Recognition of a CDGSH iron sulfur domain by a nanobody

A protein surface that mixes charged side chains, small polar groups and a little exposed hydrocarbon is an awkward thing to bind. Every polar group that a partner covers gives up water and needs a hydrogen bond in return, while the nonpolar parts reward only a close fit. A nanobody (VHH) meets this problem on the target considered here, a putative CDGSH iron sulfur domain-containing protein from Deuterostomia. All structures and effects come from comparing computed models of the complex, and none is measured.

The target sequence is: MKICGSGKVNHKIDKHEAKVVTKIDIEDLGDVTAFCRCWQSAKFPLCDGTHNKHNKDCGDNVGPLLMNRRTDTS

The starting nanobody is: QVQLQESGGGLVQAGGSLRLSCAASGTSSRVLSDGWYRQAPGKQREWVAGIALHGLRLYADFVKGRFTISRDNAKNTVFLQMNSLKPEDTAVYYCNREAYEKGEYENPWGKGTQVTVSS

The two are predicted to dock like this:
């Protein structure tokens, strides 16, 4: 099933909700966390590598959002 | 800093099998995913399969259950088991890592291993 060019960004995440809003408390994150930007991760909102398949299927260049907490001062 | 080295390629008849290996060396403090790509002569490199840090495995549609990606974390090695090979699978196969080291994103490539499938 091809979803490319459908006009929608979110094809599968929580489609029963009127608007998908995801809350993350920054205190719950480790030193590095990767977040999904392809809207297809099975671990949404976390990246699970699905963007690589999305890019292959759709000719795209999506990657995760990386959140980096620096735990030392250098 | 991370070096990737593929092995296991070769010549095989259609319908045959090969197992590719990708050994990682050097330091990599946070791996996001490992993957296999391939490039046939005159074509662009294309994604074949990927495995995330937490074990989720993904495949391009053309694989259709013929390949299996796996990882041995103790040996820092990623594998691609290729079964039911077809002539169109002929390509140089590269492994690729998405990693985060010393606060920086790194996306290194291996040197590649040739797979040739004869009809």
């Amino acid at each position: 099933m091809k979803i490319c060019g459908s006009g929608k960004v979110n094809h599968k995440i929580d489609k029963h909700e009127a608007k998908v809003v995801t809350k993350i408390d920054i205190e719950d994150l480790g030193d590095v966390t990767a977040f999904c930007r392809c809207w297809q991760s099975a671990k949404f909102p976390l990246c699970d590598g699905t963007h690589n398949k999305h890019n292959k299927d759709c000719g795209d260049n999506v990657g995760p959002l990386l959140m980096n907490r620096r735990t030392d001062t250098s | 800093q991370v070096q990737l080295q593929e092995s296991g390629g070769g010549l095989v008849q259609a319908g045959g099998s090969l197992r590719l290996s990708c050994a990682a060396s050097g330091t990599s403090s946070r791996v996001l995913s490992d993957g296999w790509y391939r490039q046939a002569p005159g074509k662009q490199r294309e994604w074949v399969a990927g495995i995330a840090l937490h074990g989720l495995r993904l495949y391009a549609d053309f694989v259709k259950g013929r390949f299996t990606i796996s990882r041995d974390n103790a040996k820092n090695t990623v594998f691609l088991q290729m079964n039911s090979l077809k002539p169109e699978d002929t390509a140089v196969y590269y492994c690729n890592r998405e990693a985060y080291e010393k606060g920086e994103y790194e996306n290194p490539w291996g040197k590649g291993t040739q797979v040739t499938v004869s009809s």

Numbering is sequential along each chain and follows no antibody scheme. At the outset, the binder's framework lies against a target helix, with Trp47 on the target's Asn52, Lys53 and Lys56, and with Glu46 and Asp61 forming salt bridges to those lysines. In the binder's CDR3 loop, Glu98 hydrogen bonds to target His51 and Asn52, while Tyr100 and Tyr105 cover a patch of target strands formed by Val32 and Leu66. Each mutant is made from, and compared with, the best design so far, called the parent.

Mutant L58Q registers a rise in predicted affinity. Leu58, in CDR2, simply rests against target Thr50, whereas glutamine keeps that contact and adds a hydrogen bond. Threonine has both polar and nonpolar atoms to offer, and the amide probably makes fuller use of them. This mutant becomes the parent.

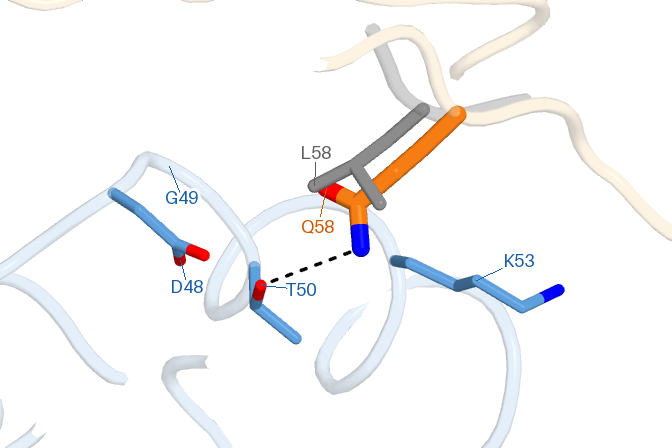
L58Q beside target Thr50 and Lys53, with the old side chain in gray, the new one in orange and target residues in blue. In every panel, a dashed line is a polar contact in that particular model; the discussion ignores those that don't recur across predictions.

Following A52R/Q58Y/E98H, predicted affinity falls far below the parent's. In the parent, Ala52 of CDR2 grazes target Asp48, Gln58 bonds to target Thr50, and Glu98 bonds to target His51 and Asn52. The mutant cannot be placed reliably, so its contacts are unknown, but larger side chains may crowd this polar stretch.

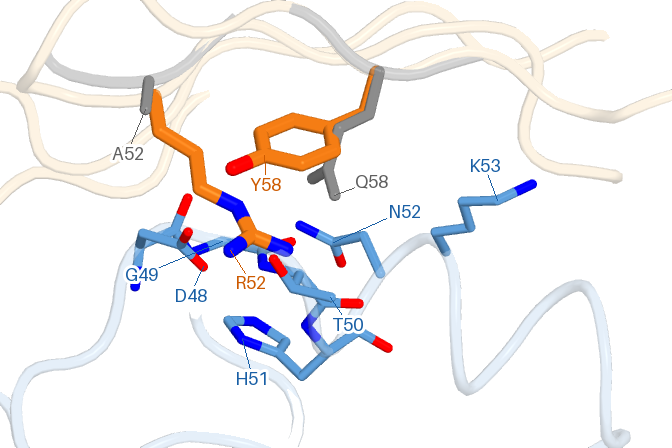
A52R and Q58Y laid onto the parent's pose, near target Asp48 through Lys53.

According to the model, S33N/L56N/E98S greatly decreases binding. The mutations alter a light contact from Ser33 in CDR1 to target Asn52, the packing of Leu56 in CDR2 on target Asp48, and the bonds of Glu98. No dependable arrangement emerges. Serine is probably too short to stand in for glutamate, though its share of the loss cannot be separated.

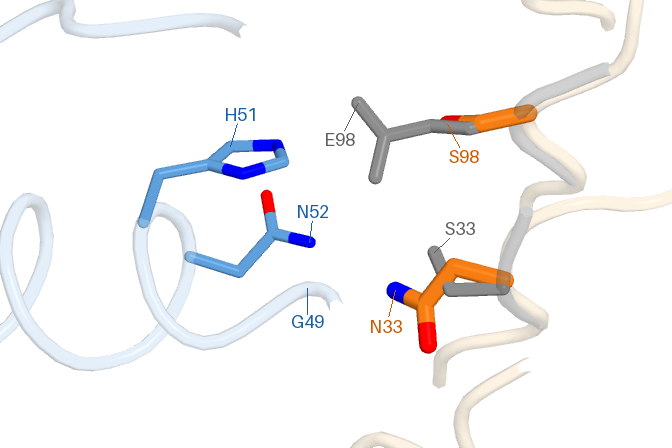
E98S and S33N superimposed on the parent's pose, with target Gly49, His51 and Asn52.

The mutation K102Y makes the predicted hold neither appreciably tighter nor looser. Lys102, in CDR3, has no steady partner, and tyrosine only brushes target Val32. Elsewhere the binder's Leu56 leaves target Asp48. The ring apparently buries too little surface to matter here, and the parent is kept.

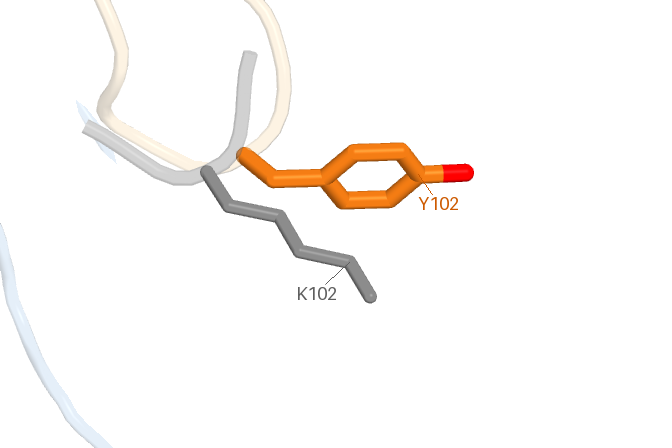
K102Y, with no target residue near enough to be drawn.

If the binder acquires H54D, the complex is expected to be about as stable as before. His54, in CDR2, lies against target Lys43 and hydrogen bonds to it, while aspartate scarcely reaches it. Attraction between opposite charges may offset the lost contact, or that contact may be worth little. The mutation is not retained.

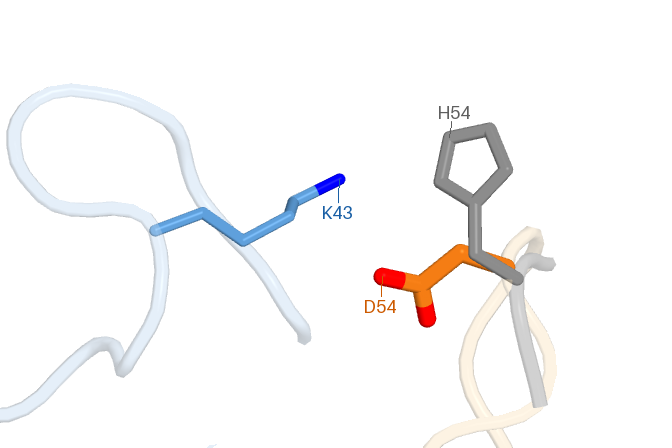
H54D beside target Lys43.

Mutant L32I/A52L/Y105H shows a steep drop in predicted affinity. In the parent, Leu32 of CDR1 sits on target Cys47, Ala52 skims target Asp48 and Tyr105 covers target Leu66. The mutant's position is uncertain. Altered branching, added bulk and a smaller, more polar ring could each spoil a close fit.

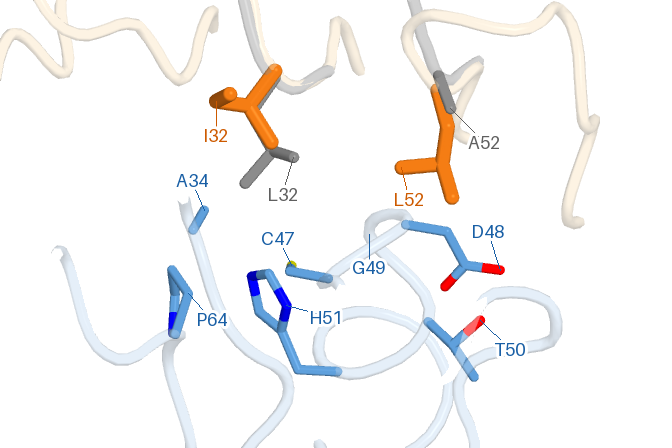
L32I and A52L laid onto the parent's pose, near target Cys47, Asp48 and Pro64.

Relative to the parent, computed affinity decreases sharply after L56G/Q58D/K102E. Glycine removes the side chain that meets target Asp48, and aspartate replaces the amide bonded to target Thr50, while Lys102 has no regular contact to lose. No trustworthy pose results. One plausible cause is the added negative charge on a face that approaches target Asp48.

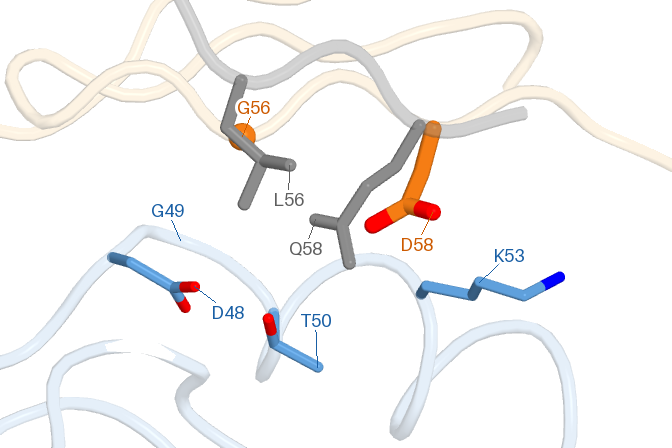
Q58D and L56G with target Asp48, Gly49, Thr50 and Lys53.

The model indicates that E101G/K102Y/Y105W increases binding. All three mutations lie in CDR3. Gly101 lightly touches target Val32, where glutamate had no lasting contact. Tyr102, replacing an unengaged lysine, lies along target Arg69, Arg70 and Thr71 and hydrogen bonds to the backbone of Arg69 and Thr71. Trp105 keeps the tyrosine's contact with target Leu66 and extends to Pro64, as suits a broader ring. The binder's Leu56 loses its contact with target Asp48.

Since K102Y alone changes little, the gain seems to require at least one of its companions, perhaps through a more flexible loop or better nonpolar coverage. All three pass into the new parent.

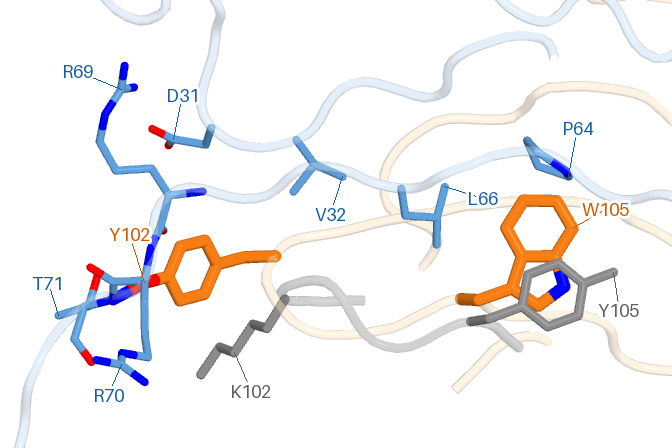
K102Y and Y105W among target Pro64, Leu66, Arg69, Arg70 and Thr71.

The mutation H54D, made in this new parent, leaves the predicted hold about the same. Histidine's packing against target Lys43 gives way to a marginal contact from aspartate, suggesting again that the ring contributes little. The parent is unchanged.

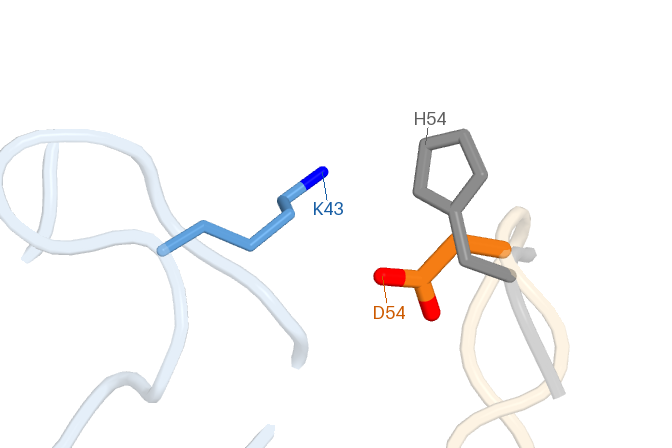
H54D and the neighbouring target Lys43.

Should the binder acquire R30Y/Y59E/G101V, the complex is predicted to be much less stable. Arg30, in CDR1, hydrogen bonds to the backbone of target Val32, whereas tyrosine merely leans on that residue. Glu59, in CDR2, preserves the backbone bond that Tyr59 makes to target Lys53, and Val101 loses glycine's slight touch on target Val32.

Other contacts shift too. The binder's Tyr100 trades target Ala34 for Asn68, Trp105 leaves target Pro64, and Leu56 regains target Asp48. The missing arginine bond and a displaced CDR3 are both reasonable explanations, but neither is isolated.

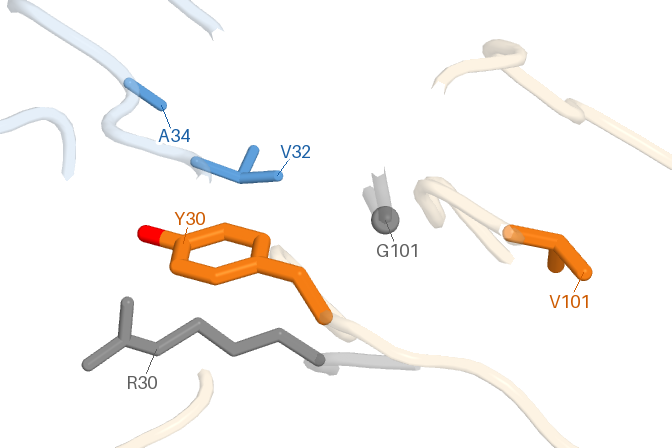
R30Y and G101V near target Val32 and Ala34.

For mutant S33R/Y59N/E98D, predicted affinity is far down. The parent's Ser33 just meets target Gly49 and Asn52, Tyr59 bonds through backbone to target Lys53, and Glu98 reaches target His51 and Asn52. The mutant has no reliable placement. Arginine may be too large for the serine's space, and aspartate, although it conserves the charge, may fall short of the glutamate's partners.

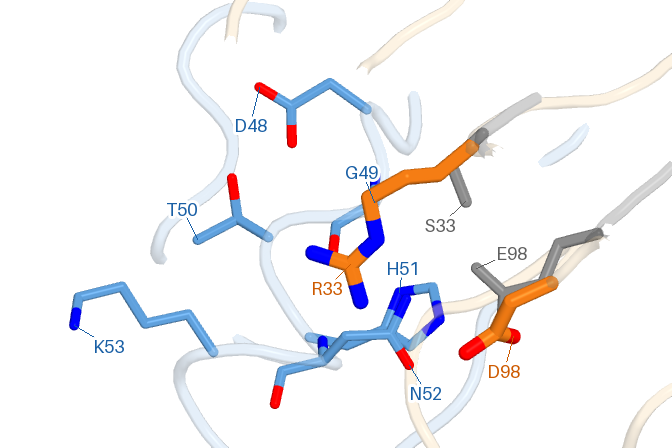
S33R and E98D superimposed on the parent's pose, along target Asp48 through Lys53.

With Q58D/G101Y/Y102R, expected affinity decreases greatly from that of the parent. The mutant gives up the amide on target Thr50, the glycine beside target Val32 and the ring along target Arg69 to Thr71. What replaces these contacts cannot be modelled with confidence, and any of the three mutations could contribute.

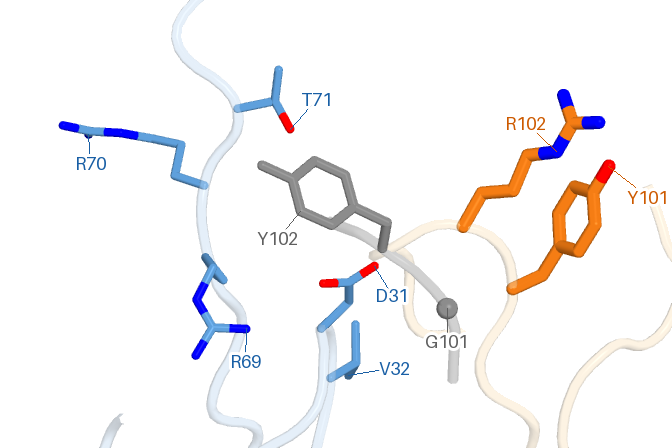
Y102R and G101Y laid onto the parent's pose, near target Val32 and Arg69 through Thr71.

In the model, H54E/Q58M/W105L severely weakens binding. The parent's His54 meets target Lys43, Gln58 meets target Thr50 and Lys53, and Trp105 spans target Pro64 and Leu66. The new geometry is unresolved. Methionine lacks the amide's hydrogen bonding and leucine offers less surface than tryptophan, making these likelier causes than the change at position 54, which tolerates aspartate.

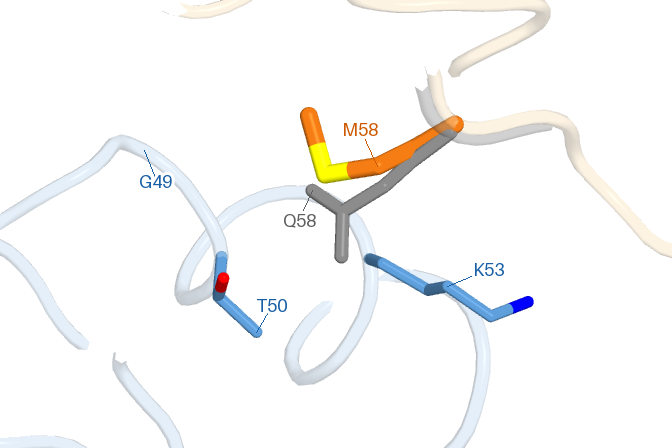
Q58M placed on the parent's pose, with target Gly49, Thr50 and Lys53.

The change Y59R/E98L/G101A makes the predicted hold far looser. Leucine cannot reproduce the bonds from Glu98 to target His51 and Asn52. Arginine adds positive charge at a position bonded to target Lys53, and alanine restricts the loop near target Val32. With no credible pose for the mutant, these remain possible causes only.

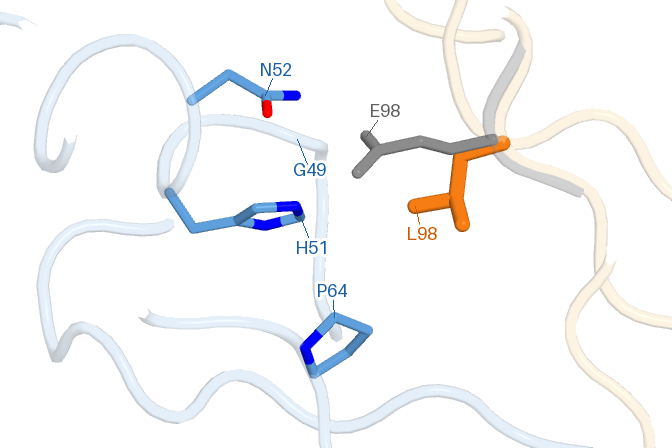
E98L placed on the parent's pose, with target Gly49, His51, Asn52 and Pro64.

Assuming the binder takes on R30L/E98D/G103S, the modelled complex is much less stable. The mutations remove the arginine bonded to target Val32, shorten the acid facing target His51 and Asn52, and add a side chain where Gly103 of CDR3 skirts target Val32 and Asn68. The resulting contacts are uncertain. Every replacement of Glu98 has accompanied a large predicted loss, although always alongside other mutations.

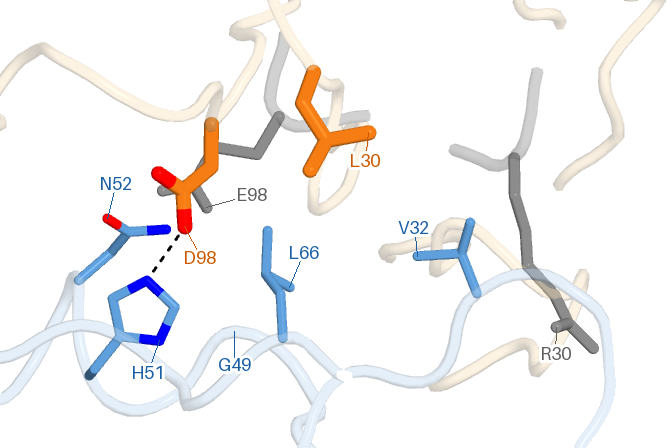
E98D and R30L with target Val32, His51, Asn52 and Leu66.

Mutant Q58D registers a large fall in predicted affinity. Gln58 hydrogen bonds to target Thr50 and lies against both Thr50 and Lys53, and with aspartate there the binder finds no convincing position. The shorter side chain may miss the threonine while bringing a negative charge near target Asp48. Because leucine is accommodated without that hydrogen bond, the charge is probably part of the trouble. This mutation could by itself account for the losses in the earlier mutants that carry it.

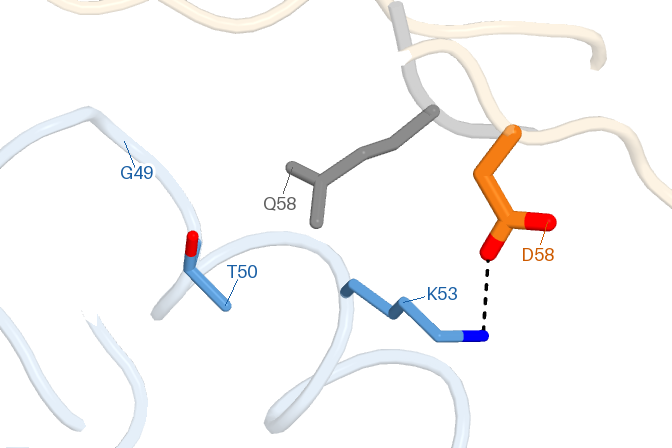
Q58D beside target Gly49, Thr50 and Lys53.

Following H54D/Y59Q/E104Y, predicted affinity increases over the parent's. Asp54 only grazes target Lys43, where histidine packed against it. Gln59 keeps the backbone bond to target Lys53, and Tyr104, in CDR3, touches target Leu66 as faintly as glutamate did. These local contacts do not explain the gain.

Elsewhere, however, the binder's Arg30 now forms a salt bridge with target Asp31 and rests on Val32, and its Leu32 reaches target Pro64. A small resettling of the binder may be responsible. H54D alone has had little effect, and no single mutation can be credited. The mutant becomes the parent.

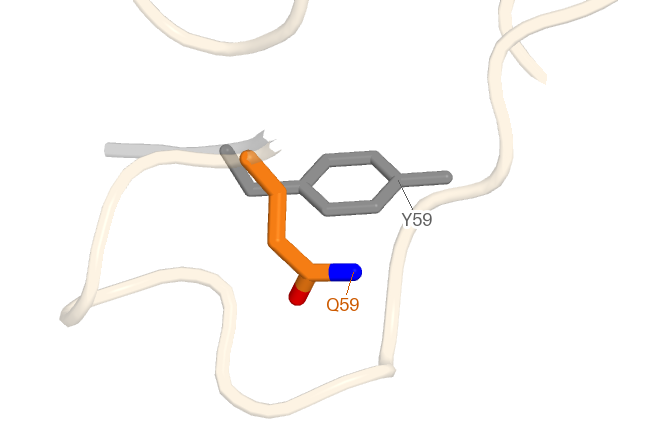
Y59Q, with no target residue close enough to appear.

According to the model, R30I greatly decreases binding. Arg30 pairs its charge with target Asp31 and lies against target Val32, while the isoleucine mutant cannot be positioned with any assurance. Isoleucine supplies hydrocarbon but no charge or side-chain hydrogen bond. Arginine's long reach and polar tip therefore seem important, which also fits the losses in mutants bearing tyrosine or leucine here. The parent stands.

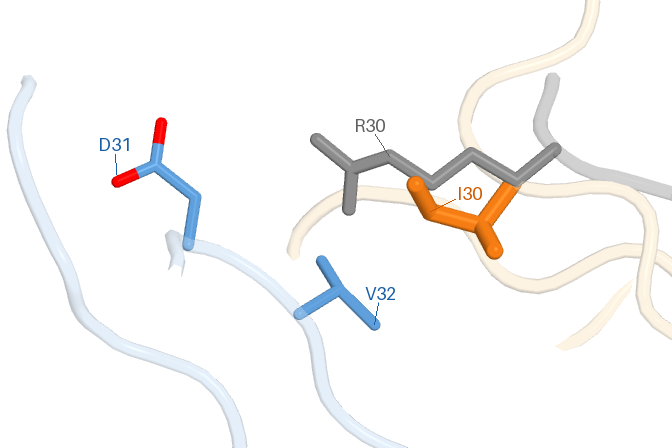
R30I beside target Asp31 and Val32.

The best design overall is H54D/L58Q/Y59Q/E101G/K102Y/E104Y/Y105W. It is predicted to bind far better than the starting nanobody, with moderate confidence in the modelled interface.

Its sequence is: QVQLQESGGGLVQAGGSLRLSCAASGTSSRVLSDGWYRQAPGKQREWVAGIALDGLRQQADFVKGRFTISRDNAKNTVFLQMNSLKPEDTAVYYCNREAYGYGYWENPWGKGTQVTVSS

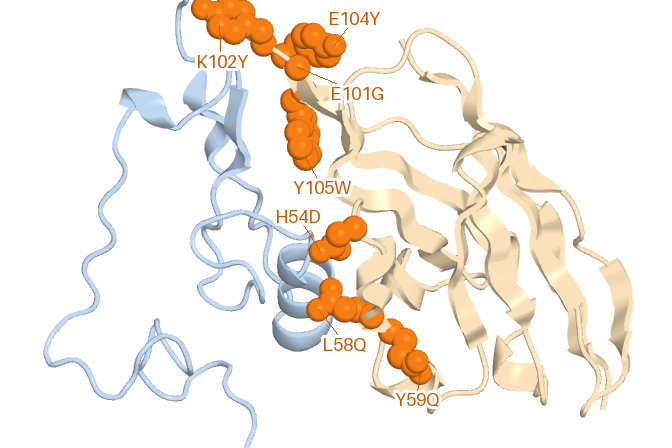
The whole final complex, with the target in pale blue, the binder in pale orange and side chains that differ from the start as orange spheres.

The predictions favor a binder that gives this target's polar groups partners of the right length and charge. Single mutations make the clearest case for a neutral amide at binder position 58, facing target Thr50, and an arginine at position 30, facing target Asp31 and Val32. Combined mutations suggest keeping Glu98 for target His51 and Asn52. The framework, which is never varied, holds the target helix through a hydrogen bond from Tyr37, packing from Trp47, Ala60 and Phe62, and salt bridges from Glu46 and Asp61.

Over the nonpolar surface, the models favor broad rings, with Tyr100 on target Val32, Ala34 and Leu66 and Trp105 on target Pro64 and Leu66, joined by Leu32 on target Cys47 and Pro64. Glycines at binder positions 101 and 103 may help CDR3 fit, and the latter makes a backbone bond to target Asn68. The binder's Tyr102 ends up against target Asp31 and Asn68, so its earlier hydrogen bonds appear dispensable, and position 54 accepts either histidine or aspartate. The predictions argue most directly against aspartate at 58 and isoleucine at 30 and, more tentatively, against replacing Glu98, shrinking the ring at 105, or adding bulk at 33, 52 or 101.